Mutating a minibinder against ribosome modulation factor

A tryptophan stands out from one helix of ribosome modulation factor from Burkholderiaceae, offering a broad aromatic face between an arginine and a run of glutamates. This protein is our target, and a 66-residue helical minibinder starts out draped over that ring.

Target sequence: MDNNGDYWEYIAAEARQAVMQGRSKEDCPYPAGSREAWLWAEEYEVARLAPYFQAGSEAAQNGISWTACPSLPEDMRARWLLGWDYESGELQFAAFRKIEISGRTDMLIA

Starting binder: MIKEIYEKYGTVIEKAIKNNTPEEAKSFLRIIREEVLYIYPLTKSEKAEVHDMFFYFYQKIKALEN

Structure prediction before any mutation:
């Protein structure tokens, strides 16, 4: 077993399972402040938002413009646009996302 | 590959920490980690290194809270 990599994958899988079971993010089994609690929480959010990423990706696969993104809460919309952007290969929203997160236009130069 | 990731994203993360509230910086960090894990074809060992890198930045943000 690749001990460190396997350990992190186990924690990520637990978080995904909690989302699939409809459990609260408050059900984290690790001590507050631990590395494990941090990764669990991060992977919980990835899993919670994954359907929106997938929907954006599928829209791009079907030739649907990103302007057709449905009205969604901010985090879900950001995930839809990210999935669309990565599937289309445009990488437009990687730059847009940097602006949206940082509030600074100098992050677009890359 | 981890060096390349750190070089590309480290500066952006430091700017986010500097220019935003801790809560905003944590949200930014979460999204960038997910981007890195999606873009790069990482082995299991390399993913672990990425998690460690992002936990390092998370701890920097936590140190700025009260």
């Amino acid at each position: 077993m690749d001990n460190n990599g396997d350990y992190w994958e186990y924690i990520a899988a637990e978080a995904r399972q909690a989302v699939m079971q409809g459990r609260s993010k408050e059900d984290c089994p690790y001590p507050a402040g631990s590395r494990e609690a941090w990764l669990w929480a991060e992977e919980y959010e990835v899993a919670r938002l994954a359907p929106y990423f997938q929907a954006g990706s599928e829209a791009a696969q079907n030739g649907i413009s990103w302007t057709a993104c449905p009205s969604l809460p901010e985090d879900m919309r950001a995930r839809w646009l990210l999935g669309w952007d990565y599937e289309s290969g445009e990488l437009q929203f990687a730059a847009f996302r940097k602006i949206e997160i940082s509030g600074r236009t100098d992050m677009l130069i890359a | 590959m981890i060096k390349e990731i750190y070089e590309k994203y480290g500066t952006v993360i430091e700017k986010a920490i500097k220019n935003n509230t801790p809560e905003e910086a944590k949200s930014f960090l979460r999204i960038i980690r997910e981007e890195v894990l999606y873009i790069y074809p990482l082995t299991k060992s390399e993913k672990a290194e990425v998690h460690d890198m992002f936990f390092y930045f998370y701890q920097k943000i936590k140190a700025l809270e009260n």

Nothing here is measured: the structures are computed, and every verdict on binding is inferred from them. Each design mutates the running best, initially the starting binder, and its mutations carry forward only if it improves on it.

Design 1. Lys15→Thr changes a helix 1 residue with no stable contact, and Ile39→Met a helix 2 residue that grazes target Tyr86. Upon mutation, the complex is predicted to form about as readily, so the starting binder stays. Thr15 brushes target Ser102 and Met39 finds no lasting partner. Both positions seem too peripheral to matter much here.

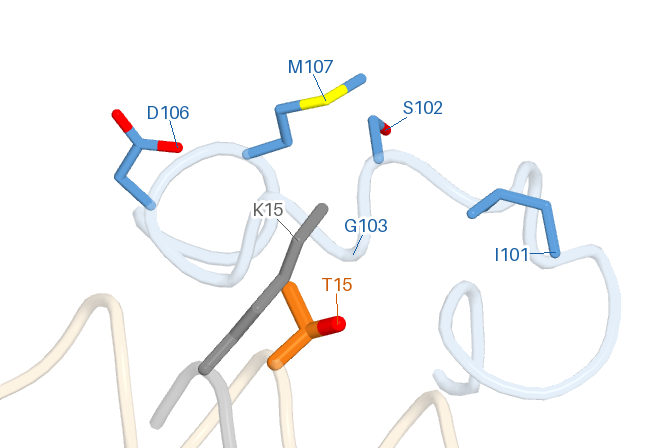
Lys15→Thr near target Ile101 and Ser102, with the old side chain gray, the new one orange and target residues blue. In every panel, a dashed line is a polar contact in that particular model; the text counts only contacts that most of the models share.

Design 2. Glu35→Gln alters the helix 2 residue hydrogen-bonded to target Tyr86. In helix 3, Lys44→Tyr and Asp52→Asn replace the salt-bridge partners of target Asp6 and Arg35, respectively. Toward the target, this variant is the weaker binder in the model. The binder shifts: Gln35 meets target Phe96, Tyr44 lies against target Gly5 and Glu9, and Asn52 hydrogen-bonds to target Arg35. Losing the charge pairs is a plausible cause.

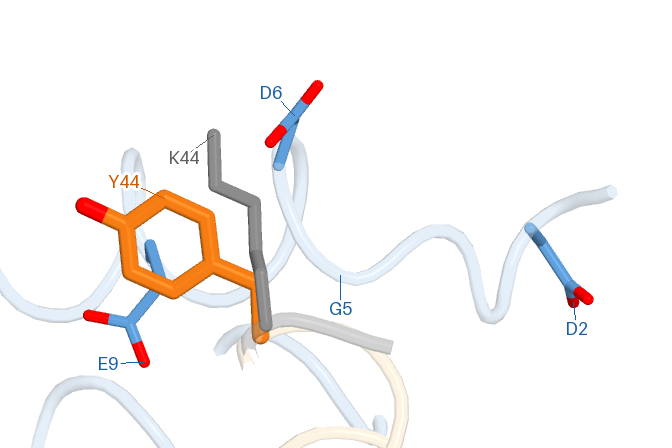
Lys44→Tyr beside target Gly5, Asp6 and Glu9.

Design 3. Lys15→Asn and, in helix 2, Phe28→Val change residues without stable contacts, while His51→Leu changes a helix 3 residue resting on target Trp8 and Leu39. With the running best as the baseline, the trio sharply lowers predicted affinity. Leu51 keeps both neighbors, Val28 skims target Ile99, and Asn15 stays unengaged. The contacts do not explain so large a drop.

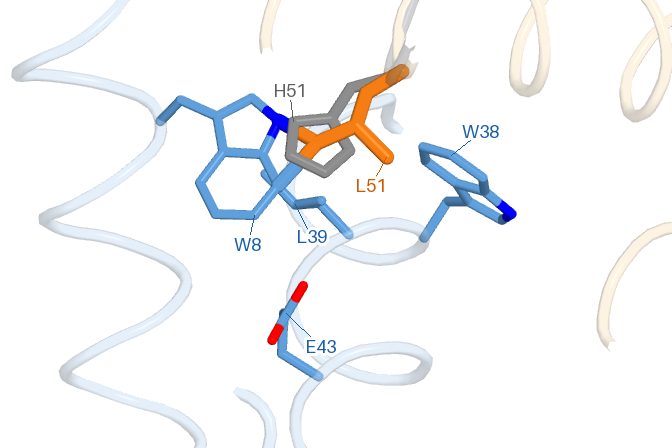
His51→Leu among target Trp8, Trp38 and Leu39.

Design 4. Glu34→Asp shortens a helix 2 residue that touches target Val46 and pairs with target Arg79. In helix 3, Ala48→Lys and Phe54→Tyr alter residues against target Asn4 and Trp38, respectively. The complex is expected to form far less readily. No reliable arrangement emerges, leaving only guesses: aspartate may fall short of the arginine, or lysine may crowd a snug spot.

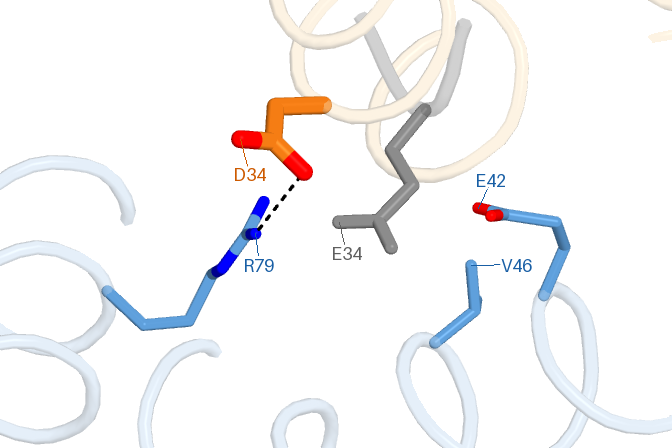
Glu34→Asp near target Val46 and Arg79.

Design 5. Arg33→Val replaces a helix 2 residue that lies on target Trp38 and pairs with target Glu43, and Phe54→Met replaces another neighbor of that tryptophan. The variant is predicted to be much the weaker binder. Val33 touches only target Glu42, Met54 still reaches the tryptophan, and the binder's Glu35 and Tyr38 leave target Tyr86. Thinner coverage of the tryptophan probably contributes, and valine offers the nearby acids no polar partner.

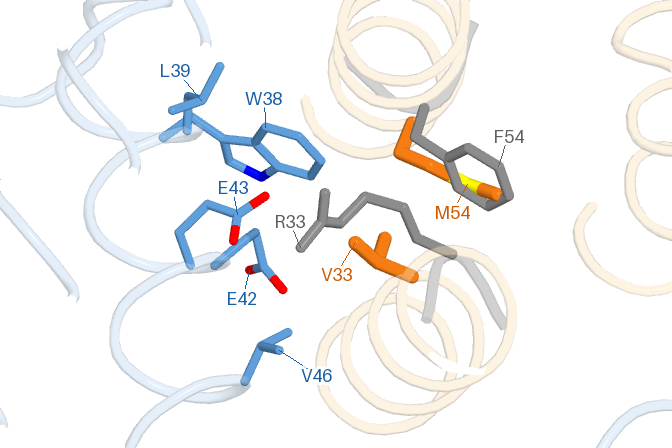
Arg33→Val and Phe54→Met around target Trp38, Glu42 and Glu43.

Design 6. Arg30→Ala truncates a helix 2 residue that touches target Glu45 and forms a salt bridge with target Glu42. Phe55→Gln replaces a helix 3 ring against target Arg35 and Trp38. Together they greatly lower computed affinity, and the model cannot place the binder with confidence. Either the missing charge or the missing ring could be responsible.

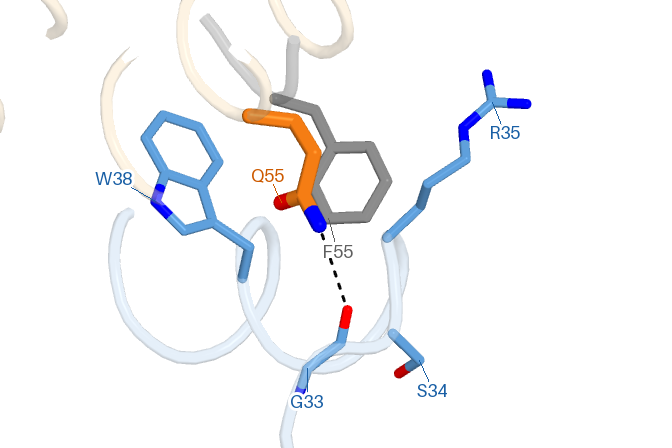
Phe55→Gln beside target Arg35 and Trp38.

Design 7. Ser27→Lys changes a helix 2 residue with no regular partner, and Phe55→Trp enlarges the ring against target Arg35 and Trp38. Upon these mutations, the complex is predicted to form more readily, and both enter the running best. Trp55 keeps the old contacts and adds target Ser34, while the binder's Phe28 reaches target Leu108. Lys27 remains unengaged, so the broader ring is the likelier contributor, though it is not tested alone.

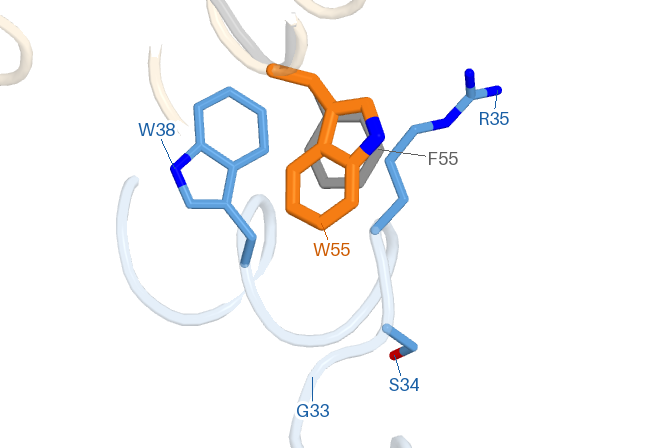
Phe55→Trp with target Ser34, Arg35 and Trp38.

Design 8. In helix 2, Ile31→Leu alters a residue against target Ala95, and Glu35→Tyr replaces the hydrogen-bond partner of target Tyr86. The variant is modelled as neither stronger nor weaker, and is set aside. The binder repositions, putting Leu31 against target Ala78 and Arg79, and Tyr35 among target Leu82, Leu91 and Phe96. Helix 1 loses contacts with target Phe96 and Ile99, which may cancel the gains.

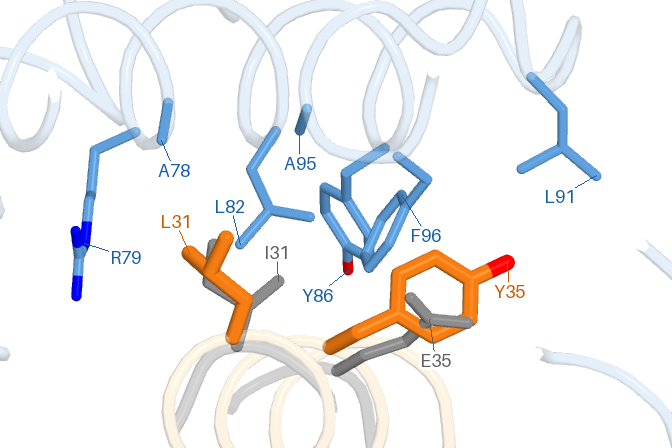
Glu35→Tyr and Ile31→Leu near target Arg79, Leu82, Leu91 and Phe96.

Design 9. Tyr9→Gly removes a helix 1 ring resting on target Phe96, and Leu37→Arg changes a helix 2 residue just within reach of target Glu43. Against the running best, predicted affinity falls steeply. Arg37 forms a salt bridge with that glutamate, but Gly9 hardly reaches the phenylalanine and the binder's Glu35 leaves target Tyr86. The new charge pair apparently cannot offset the lost packing, and glycine may also loosen the helix.

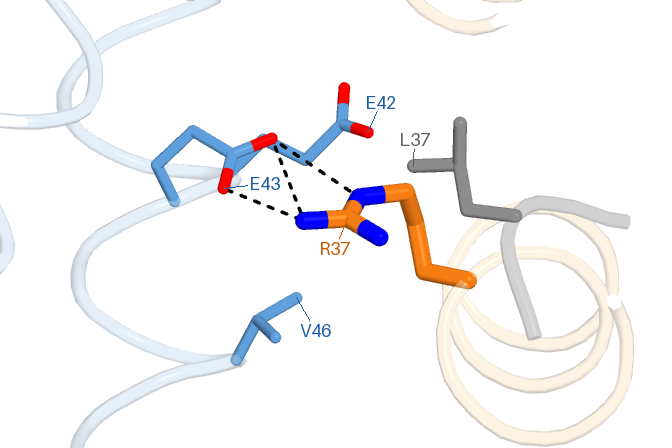
Leu37→Arg near target Glu42, Glu43 and Val46.

Design 10. Ile39→Val trims a residue now without stable contacts, and Phe54→Asn puts a small amide in place of a ring on target Trp38. The complex is computed to form far less readily. The binder moves, bringing Val39 to target Tyr86. Asn54 still touches the tryptophan, but the binder's Arg33 slips off it. An amide is probably poor cover for so large a nonpolar face.

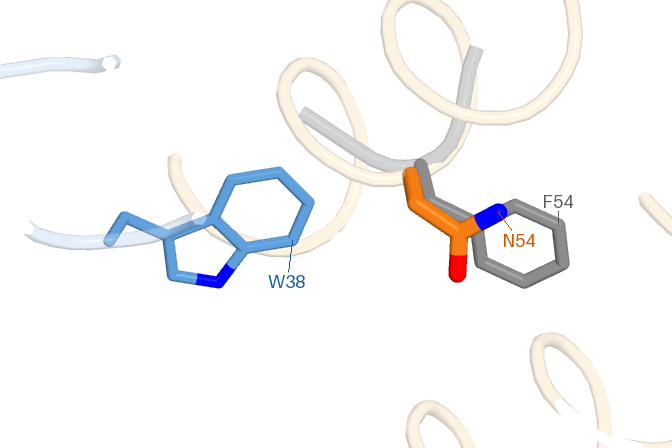
Phe54→Asn next to target Trp38.

Design 11. Lys8→Gly strips a helix 1 side chain from target Phe96, and Lys47→Asn changes a helix 3 residue at the fringe of target Glu9. This variant is the weaker binder by prediction. Gly8 has no stable contact, Asn47 only brushes target Trp8, and the displaced binder gives up contacts with target Ile99 and Leu108. Lysine's long carbon chain may have been supplying useful packing.

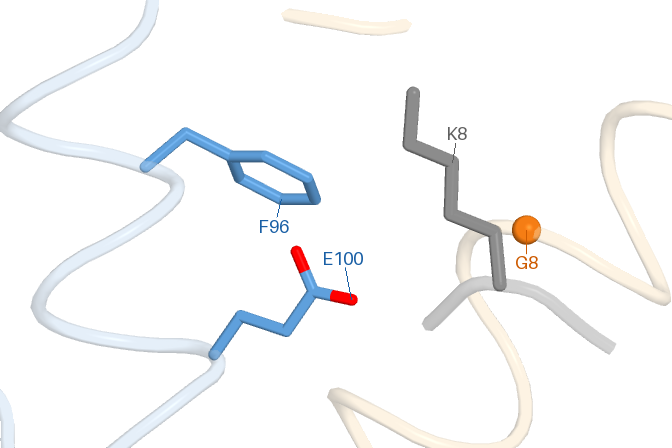
Lys8→Gly near target Phe96 and Glu100.

Design 12. Three mutations fall in helix 2: Phe28→Ile, now against target Ala95, Thr105 and Leu108; Arg30→Tyr, at the salt bridge with target Glu42; and Leu37→Ala, at the edge of target Glu43. They lower expected affinity drastically, and no dependable placement is found. As in design 6, the binder's Arg30 is gone, hinting that its charge matters, although other mutations accompany it both times.

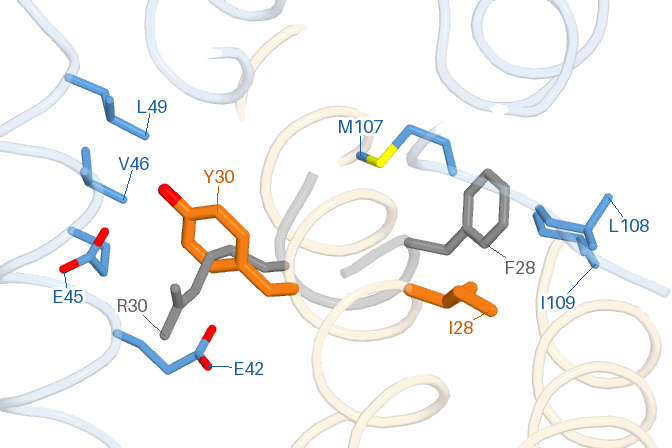
Arg30→Tyr and Phe28→Ile with target Glu42, Glu45 and Leu108.

Design 13. Phe28→Lys puts a charge in place of the ring against target Leu108, Ile39→Leu alters an unengaged residue, and Phe54→Ile changes a contact with target Trp38. Upon mutation, the modelled complex forms less readily. The binder settles differently, with Lys28 detached, Leu39 on target Tyr86 and Ile54 still on the tryptophan. Lysine seems a poor match for the largely nonpolar patch the ring covered.

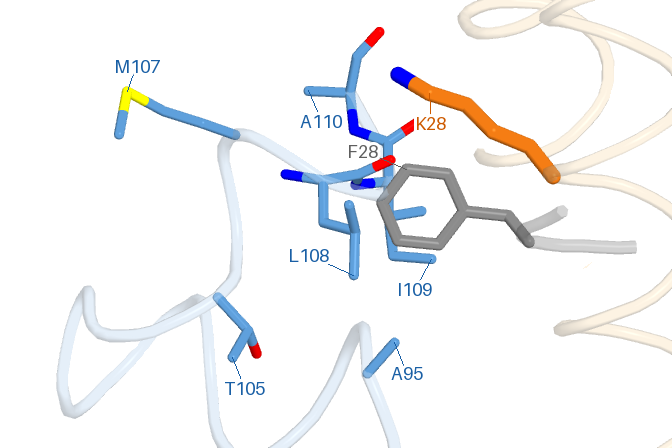
Phe28→Lys near target Ala95, Thr105 and Leu108.

Design 14. Glu35→Tyr again replaces the hydrogen-bond partner of target Tyr86. With it come Tyr38→Arg, a helix 2 position against target Phe53 and Tyr86, and Ala48→Gly, against target Asn4 and Trp8. The variant is predicted to be the stronger binder and becomes the running best. After a shift, Tyr35 nestles among target Leu82, Leu91 and Phe96 and hydrogen-bonds to the Leu91 backbone. Arg38 keeps both aromatic neighbors, Gly48 grazes target Trp8, and the binder's Lys27 pairs with target Glu74. Arginine can lie favorably across rings, which may help. Since Tyr35 brought no net gain in design 8, the credit goes to the combination.

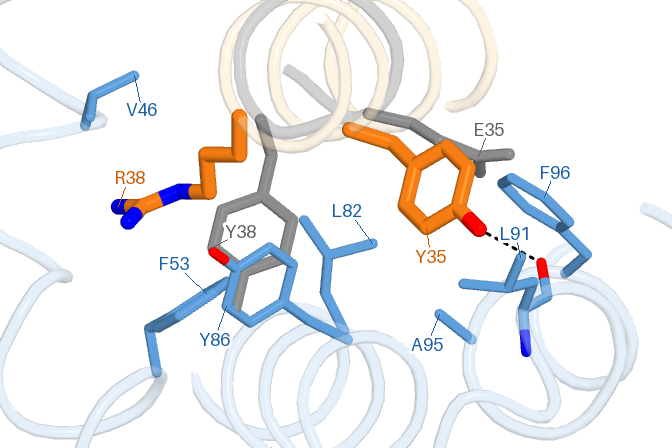
Glu35→Tyr and Tyr38→Arg among target Phe53, Leu82, Tyr86 and Leu91.

Design 15. Arg33→His replaces the residue lying on target Trp38 and now paired with target Glu42 and Glu43. Asp52→Leu removes the partner of target Arg35. Predicted affinity stays near baseline, and neither is kept. In a shifted complex, His33 touches the tryptophan and hydrogen-bonds to target Glu42, while Leu52 meets target Trp8. Unlike valine, histidine offers both a flat face and a polar group, which may help compensate for the lost salt bridges.

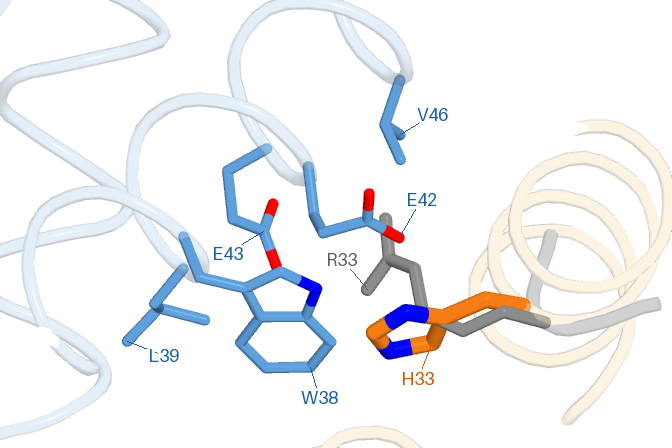
Arg33→His beside target Trp38, Glu42 and Glu43.

Design 16. Ile32→Leu reshapes a helix 2 residue against target Phe96, and His51→Asn shrinks the one against target Trp8 and Leu39. The complex is expected to form more readily, and both mutations join the running best. Leu32 keeps its contact, Asn51 retains only the tryptophan, and the backbone of the binder's Gly48 gains a hydrogen bond to target Trp8. A compact polar residue may let helix 3 seat better, though the leucine could also contribute.

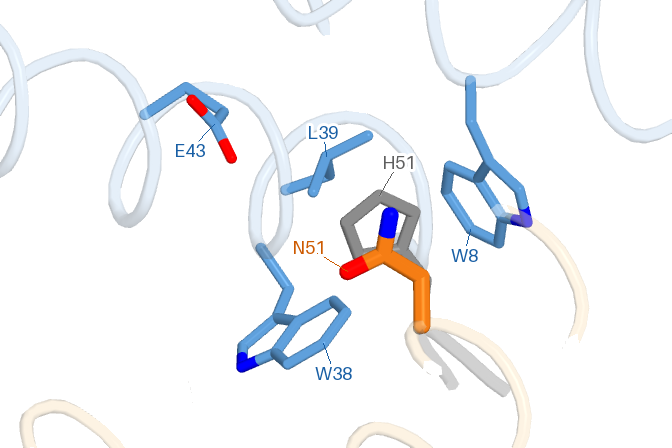
His51→Asn near target Trp8 and Leu39.

Design 17. Ala16→Leu enlarges a helix 1 residue that skims target Glu100, and Ile31→Leu alters one now surrounded by target Ala78, Arg79, Leu82 and Phe96. In the model, the variant is neither stronger nor weaker, so the running best stands. Leu16 reaches target Ile101 while Leu31 loses target Leu82, perhaps an even trade.

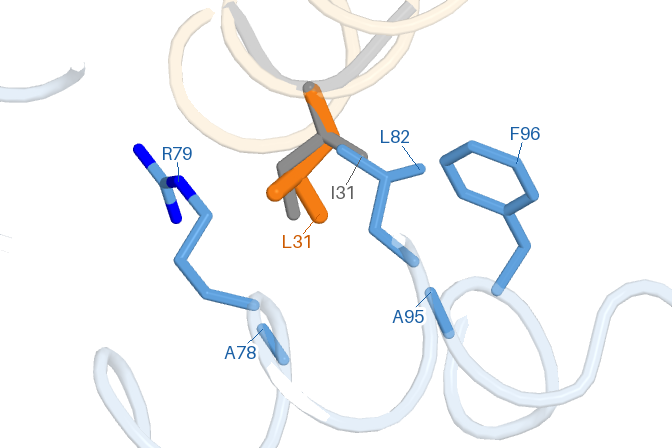
Ile31→Leu among target Ala78, Arg79, Leu82 and Phe96.

The overall best is design 16, which carries Ser27→Lys, Ile32→Leu, Glu35→Tyr, Tyr38→Arg, Ala48→Gly, His51→Asn and Phe55→Trp. Its interface is modelled with confidence, and it is predicted to bind far better than the starting binder.

Final binder: MIKEIYEKYGTVIEKAIKNNTPEEAKKFLRILREYVLRIYPLTKSEKGEVNDMFWYFYQKIKALEN

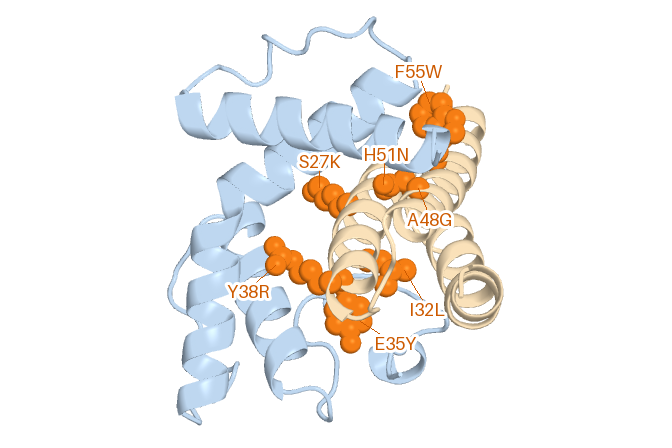
The final complex, with the target pale blue, the binder pale orange and side chains that differ from the start as orange spheres.

The predictions favor a binder that surrounds target Trp38 with broad side chains: Phe54, Trp55, Tyr58 and a flat polar residue, arginine or histidine, at position 33. They also favor covering the target's nonpolar surface around Leu82, Phe96 and Leu108 with the binder's Phe28, Ile31, Leu32 and Tyr35, while the binder's Arg38 spans target Phe53 and Tyr86. Near target Trp8, the best design uses small residues, Gly48 and Asn51.

Complementary charges complete the predicted interface: the binder's Lys27, Arg30 and Lys44 meet target Glu74, Glu42 and Asp6, and its Glu34 and Asp52 meet target Arg79 and Arg35, although the last pair appears replaceable. Because mutations always come in groups, the warnings are inferences. The predictions argue against replacing the binder's Phe28, Arg30 or Phe54, and against glycine where helix 1 touches the target, since every design that does so fares worse.